Biochemist: The target is a bacterial DUF1203 domain-containing protein: MHFRITGLPAEPFAELFTLSDEALWERRAMRVTADRAHAYPCRVSLTDAEPGQSLILLNYEHQPANSPFRSTYAIYIREGEQQFDRMDDVPDQLRRRLLSVRGFDVQGMLRDADVAQGTALEPVIDRLFADEQIAYLHIHMAKPGCYAARVDRA

The starting minibinder is: SLSPAEKASDERSYQKFLKLFKENPELFKAFLQFMQDFNRDLLDGEDGDLTPEEFLERKFQEFVKKDGISPDETEKILREGAVAFYHFQQ

A model of the two together, with the target as the first chain:
């Protein structure tokens, strides 16, 4: 089957990049500078920051549904990122990691889930979307638990 | 989960933290580096068998030693700020 992976839209975060470090901290966010490859996964573009690039760490409500599964977690973002939005294309950020894949219905209730190496993500997407009650998937990093991306049928 | 009294106490501690950093920009930069190191290393799985809170305290003690933080009210304010920030990110 065909699938669409999306990162977060950039626009809701634009104001954060205009703030001082103190103002960010007052909002329980912080600016960081990447100091190693593949350590700072950005959730708008679904790319890992390169050493020397500036990012913001903030708490984000990735599952806002009015359900018991409403959830927040810390994410990284960079200024000027373009939202990842591609069909049948798994970004390298996900390929490199062990993933938790969570299937939700239209009410935001968790229906099914699996764990997959990012190199073997497509069979898990196919299996989960074989259940017609699953409306979309959320991908999280399996061990630390942070939200990464959304998957829709395409 | 935190009681209302615990949430109010966290907010007061956080406000003391912000005041300290408004007065001490170089200390604030050092503290941000410590938090960055903690978040990076936690995400990389360097916490081992420690809970995230135990790992935060270990990284905090390394920061205190490295930056020569006095074992007094300043250290207390910094520790409580780090814990409050971490809890908020959950």

All structures and binding outcomes here are computed, not measured.

What comes of changing the binder's L to V at position 18, F to N at 28, Q to H at 36 and L to I at 43?

Structural biologist: The first two original residues touch target W25, the glutamine hydrogen-bonds to target T33 and Y40, and binder L43 meets target P41 and P144. The design is computed to be unfavorable. Position 28 trades packing for a hydrogen bond, 36 loses its T33 bond and 43 loses steady contact; any could contribute.

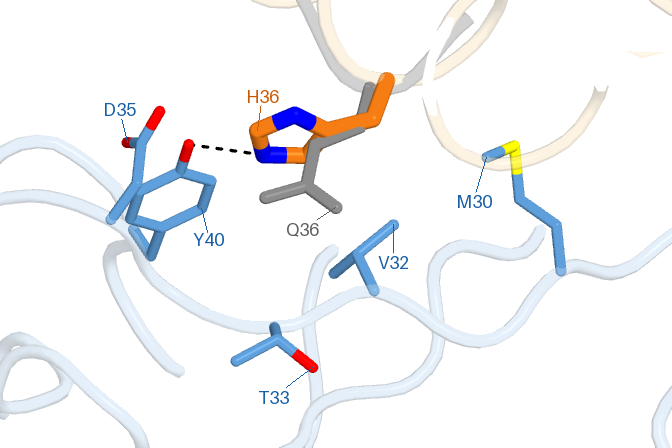
Q to H at position 36 near target V32, T33 and Y40, with the old side chain gray, the new orange and target residues blue. Dashes in these pictures mark polar contacts in a single prediction; the discussion ignores those that don't recur across predictions.

Biochemist: What about L to N at position 18, K to T at 22, L to H at 32 and R to W at 40?

Structural biologist: Both leucines rest against target W25, while the lysine and arginine pair with target E26 and D35. This is computed to be strongly unfavorable, with no reliable binding arrangement. Removing hydrophobic contacts and salt bridges together may be too costly.

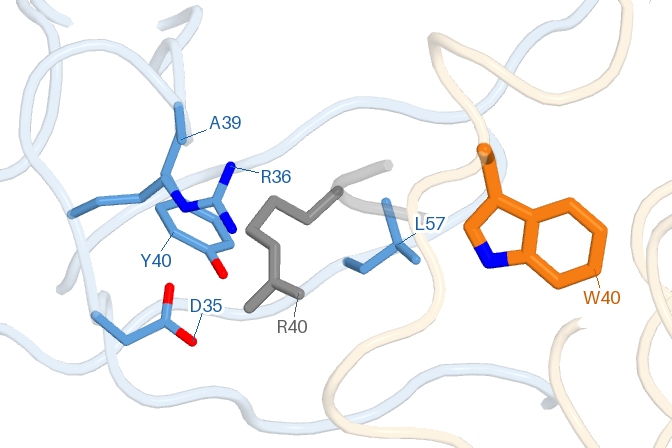
R to W at position 40, overlaid on the earlier design's pose, near target D35, R36 and Y40.

Biochemist: And Y to G at position 14, L to Y at 32, M to F at 35 and F to M at 85?

Structural biologist: All four originals surround target W25. Replacing them is computed to be strongly unfavorable. The binder cannot be placed confidently, perhaps because the pocket for that tryptophan is reshaped.

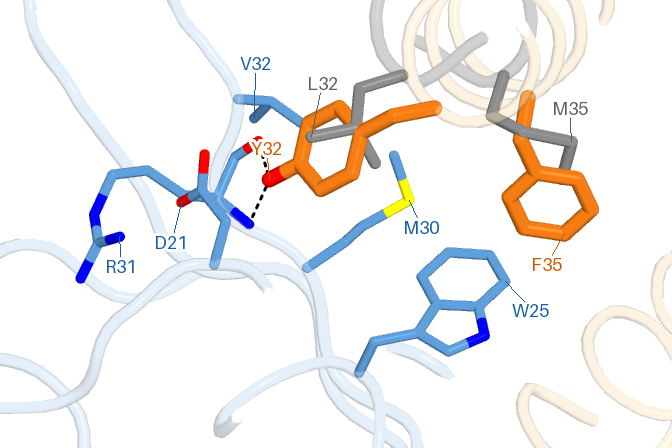
L to Y at position 32 and M to F at 35, near target W25 and M30.

Biochemist: What does Q to F at position 89 do alone?

Structural biologist: This helix 4 glutamine hydrogen-bonds to the backbone of target R28 and N59. The change is computed to be strongly unfavorable, leaving no dependable complex. A phenyl ring cannot supply those bonds and may fit poorly.

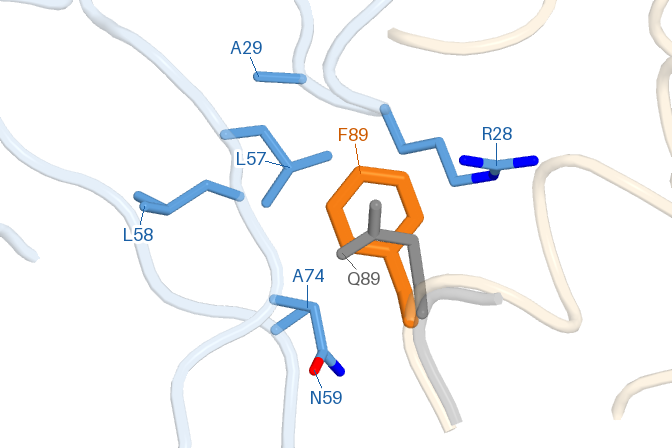
Q to F at position 89, near target R28, N59 and A74.

Biochemist: And Q to L at position 89?

Structural biologist: The same glutamine bonds are at stake, and the result is computed to be unfavorable. Leucine keeps the main-chain bonds and nestles against target L57, L58, N59 and A74, which apparently falls short of replacing the side-chain bonds in this design.

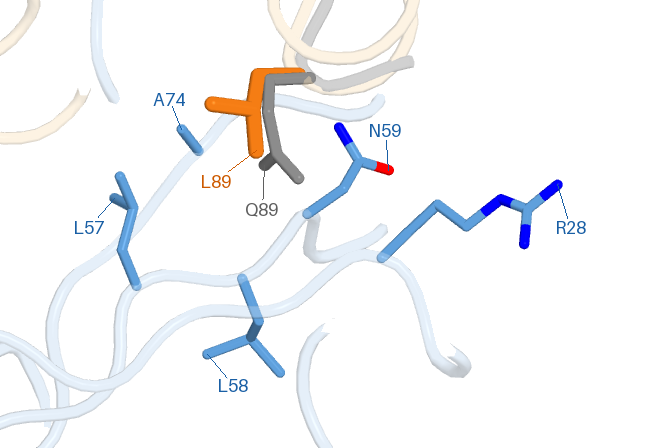
Q to L at position 89, near target L57, L58 and N59.

Biochemist: How about K to N at position 22, F to N at 28, Q to I at 36 and N to I at 39?

Structural biologist: The originals' target partners include E26, W25, Y40 and L57, respectively. The set is computed to be unfavorable. Binder I39 adds contact with target M30, but losing the salt bridge at 22, aromatic packing at 28 and hydrogen bonds at 36 probably outweighs that.

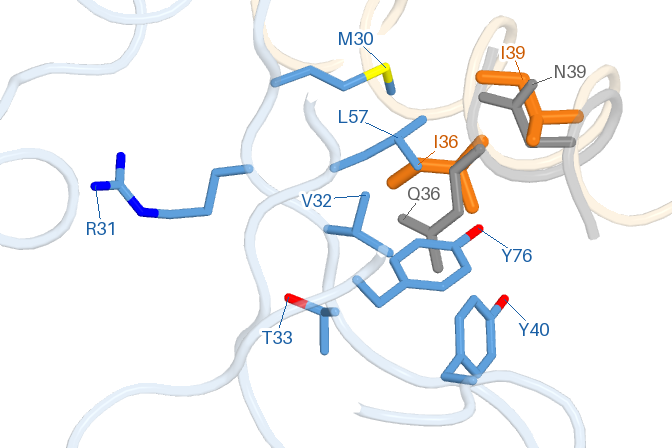
Q to I at position 36 and N to I at 39, near target M30, V32 and L57.

Biochemist: Take Y to W at position 14, K to R at 22, Q to F at 89 and Q to L at 90.

Structural biologist: Beforehand, these bond to target W25, E26, N59 and T72, respectively. The combination is computed to be unfavorable. Arginine adds a salt bridge to target E22, but the other three positions lose their hydrogen bonds, a plausible cost.

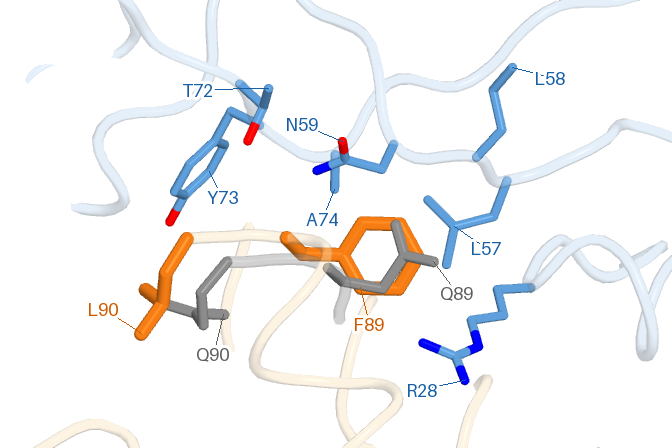
Q to F at position 89 and Q to L at 90, near target N59, Y73 and A74.

Biochemist: What of Y to D at position 14, F to L at 17, L to V at 18 and F to W at 85?

Structural biologist: Each original leans on target W25. This design is computed to be unfavorable. Aspartate pairs with target R28 and tryptophan reaches target L57, yet positions 14 and 18 stop packing against W25, which may matter more.

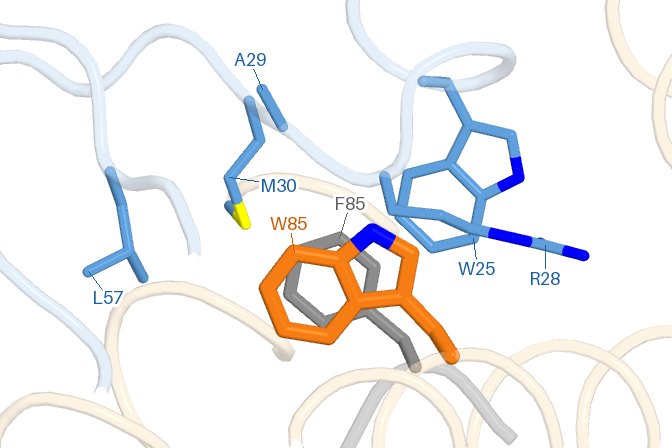
F to W at position 85, near target W25, M30 and L57.

Biochemist: And D to N at position 44?

Structural biologist: That helix 2 aspartate forms a salt bridge with target R36. The change is computed to be strongly favorable and joins the running best. Asparagine hydrogen-bonds to the backbone of target A39, and the binder's loop backbone at G45 and G48 bonds to target K143. Unlike a carboxylate, an amide can donate hydrogen bonds, which may help seat this region.

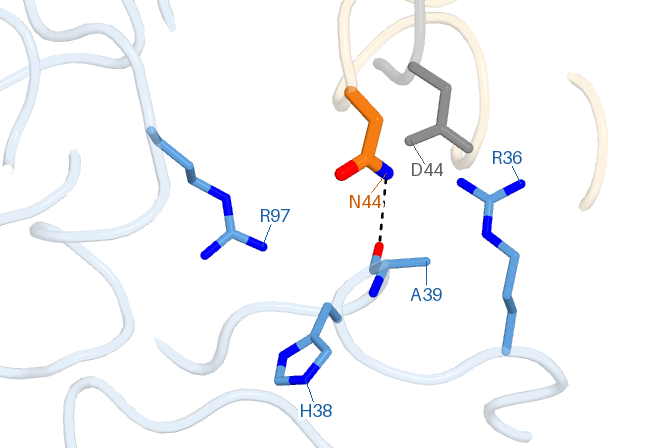
D to N at position 44, near target R36 and A39.

Biochemist: From there, what does Q to W at position 90 do?

Structural biologist: The terminal glutamine's backbone bonds to target T72. Tryptophan is computed to be unfavorable. It lies against target A74 and C146, but the T72 bond and one from binder Q89 to target N59 disappear, suggesting its bulk displaces the tail.

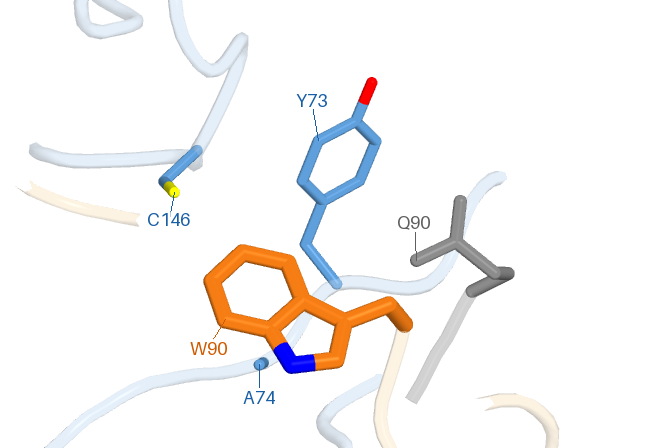
Q to W at position 90, near target A74 and C146.

Biochemist: How about R to K at position 40, L to F at 42, N to S at 44 and D to T at 47?

Structural biologist: In order, the originals pair with target D35, graze P144, bond to A39 and pair with K143. Together the changes are computed to be unfavorable. Lysine keeps its bridge and phenylalanine remains peripheral, so the lost bonds to target A39 and K143 are likelier causes.

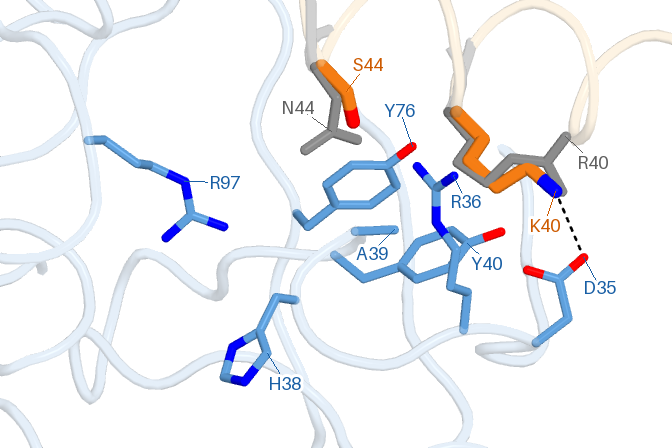
R to K at position 40 and N to S at 44, near target D35, R36 and A39.

Biochemist: And Y to I at position 14, Q to W at 36, Q to L at 89 and Q to N at 90?

Structural biologist: These hydrogen-bond to target W25, T33, N59 and T72, respectively. The design is computed to be strongly unfavorable. No trustworthy placement emerges, possibly because several separate anchors are disturbed at once.

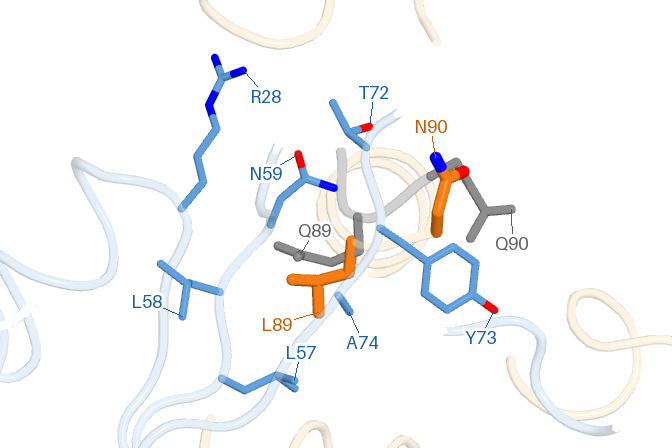
Q to L at position 89 and Q to N at 90, near target N59 and T72.

Biochemist: What about L to I at position 27?

Structural biologist: This helix 2 leucine has no consistent target contact. The swap is computed to be favorable and is carried forward. Isoleucine also stays off the target. Elsewhere, binder K22 gains a salt bridge with target E22 while other contacts lapse, so the cause is unclear.

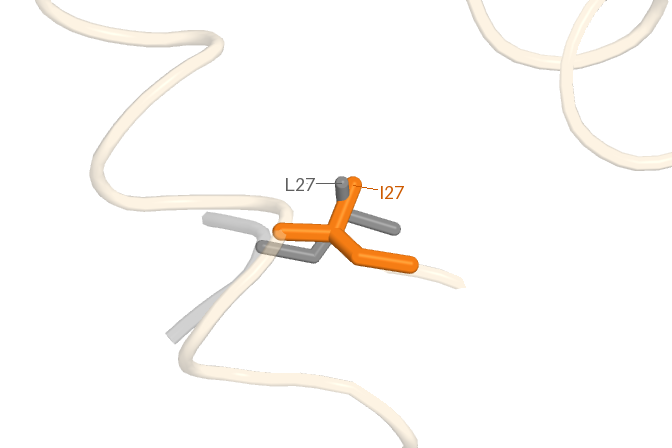
L to I at position 27, with no target residue close enough to draw.

Biochemist: Consider L to I at position 18, M to G at 35, D to P at 41 and E to Q at 46.

Structural biologist: Leucine touches target W25 and E26, methionine touches target M30, and both acids pair with target R36. The outcome is computed to be strongly unfavorable, without a credible bound structure. Glycine and proline may destabilize helix 2.

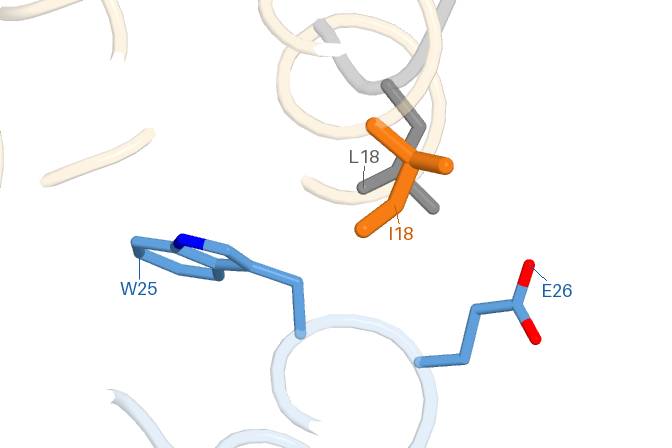
L to I at position 18, near target W25 and E26.

Biochemist: And F to L at position 17, L to Q at 32, N to F at 39 and D to Y at 47?

Structural biologist: The first two contact target W25, asparagine meets target L57, and aspartate pairs with target K143. This set is computed to be favorable and becomes the running best. On the target, leucine only brushes W25, glutamine touches D21 and W25, phenylalanine spans M30 and L57, and tyrosine lies against K143. Broader nonpolar coverage may help, though no single change can take credit.

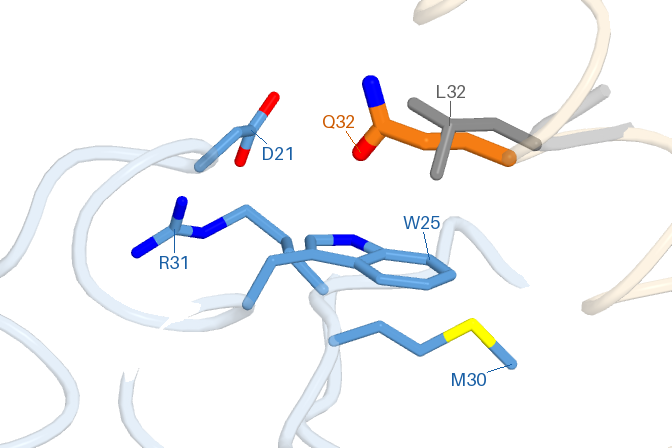
L to Q at position 32, near target D21 and W25.

Biochemist: What does F to M at position 39 do?

Structural biologist: The ring covers target M30 and L57. Methionine is computed to be about neutral, so phenylalanine stays. Only the L57 contact remains, but added packing elsewhere may compensate.

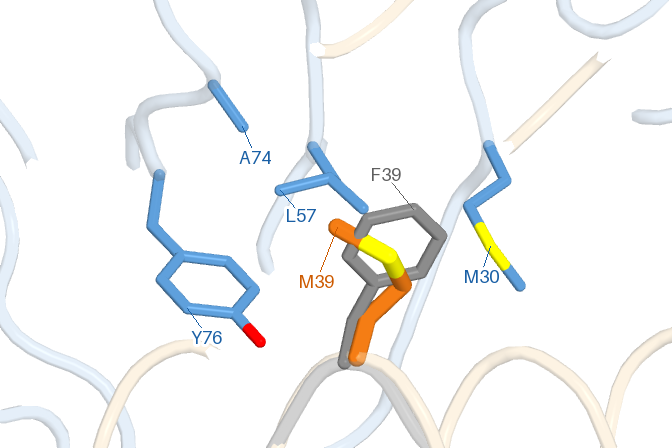
F to M at position 39, near target M30 and L57.

Biochemist: How about Q to F at position 36, L to F at 43, N to F at 44 and Q to N at 90?

Structural biologist: On the target, the originals respectively bond to T33 and Y40, touch Y73 and Y76, bond to A39 and bond to T72. The design is computed to be strongly unfavorable. All three rings find contacts and the T72 bond survives, but hydrogen bonds at 36 and 44 vanish, suggesting packing is a poor substitute there.

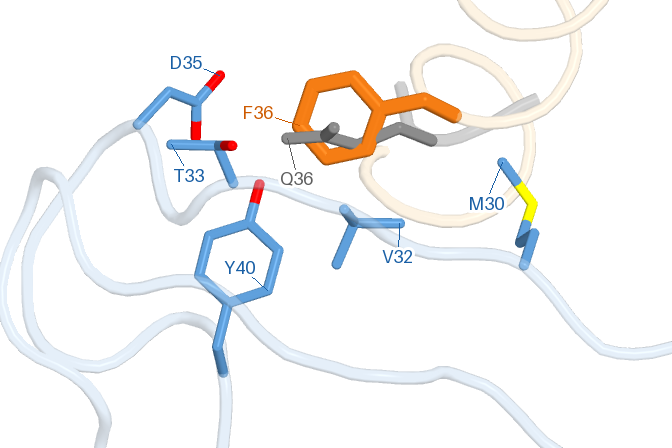
Q to F at position 36, near target V32, D35 and Y40.

Biochemist: And Q to L at position 89 in this running best?

Structural biologist: Glutamine still bonds to the backbone of target R28 and N59. Here the change is computed to be roughly neutral, and glutamine stays. Leucine again keeps the main-chain bonds and contacts target L57, L58 and N59. The contacts don't explain why it is tolerated now.

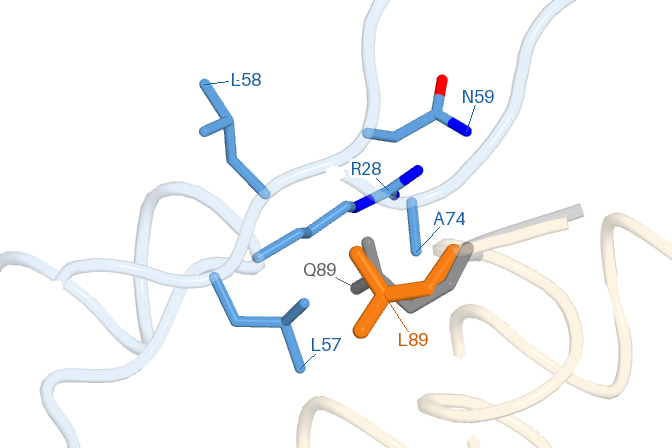
Q to L at position 89, near target L57, L58 and N59.

Biochemist: Which design is best overall?

Structural biologist: It combines D to N at position 44, L to I at 27, F to L at 17, L to Q at 32, N to F at 39 and D to Y at 47, and is computed to be strongly favorable against the start: SLSPAEKASDERSYQKLLKLFKENPEIFKAFQQFMQDFFRDLLNGEYGDLTPEEFLERKFQEFVKKDGISPDETEKILREGAVAFYHFQQ

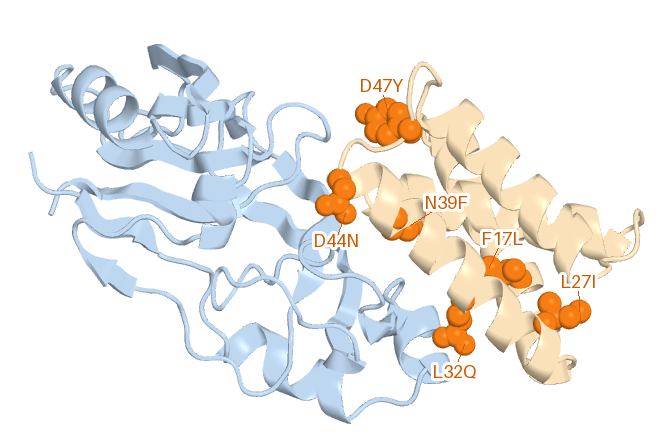
The final complex, target pale blue and binder pale orange, with side chains that differ from the start as orange spheres.

Biochemist: What does this target want from a binder?

Structural biologist: The predictions favor aromatic and nonpolar side chains at binder positions 14, 18, 28, 35 and 85 around target W25, with phenylalanine or methionine at 39 against target L57. They favor amides facing the target's backbone: binder N44 most clearly, probably Q36, and Q89, where leucine's acceptability depends on context. Binder R40 and E46 complement target D35 and R36. The predictions argue against bulky rings at 89 or 90 and, judging only from combined changes, against stripping the packing around target W25, replacing the amides at 36 and 44, or putting helix breakers in helix 2.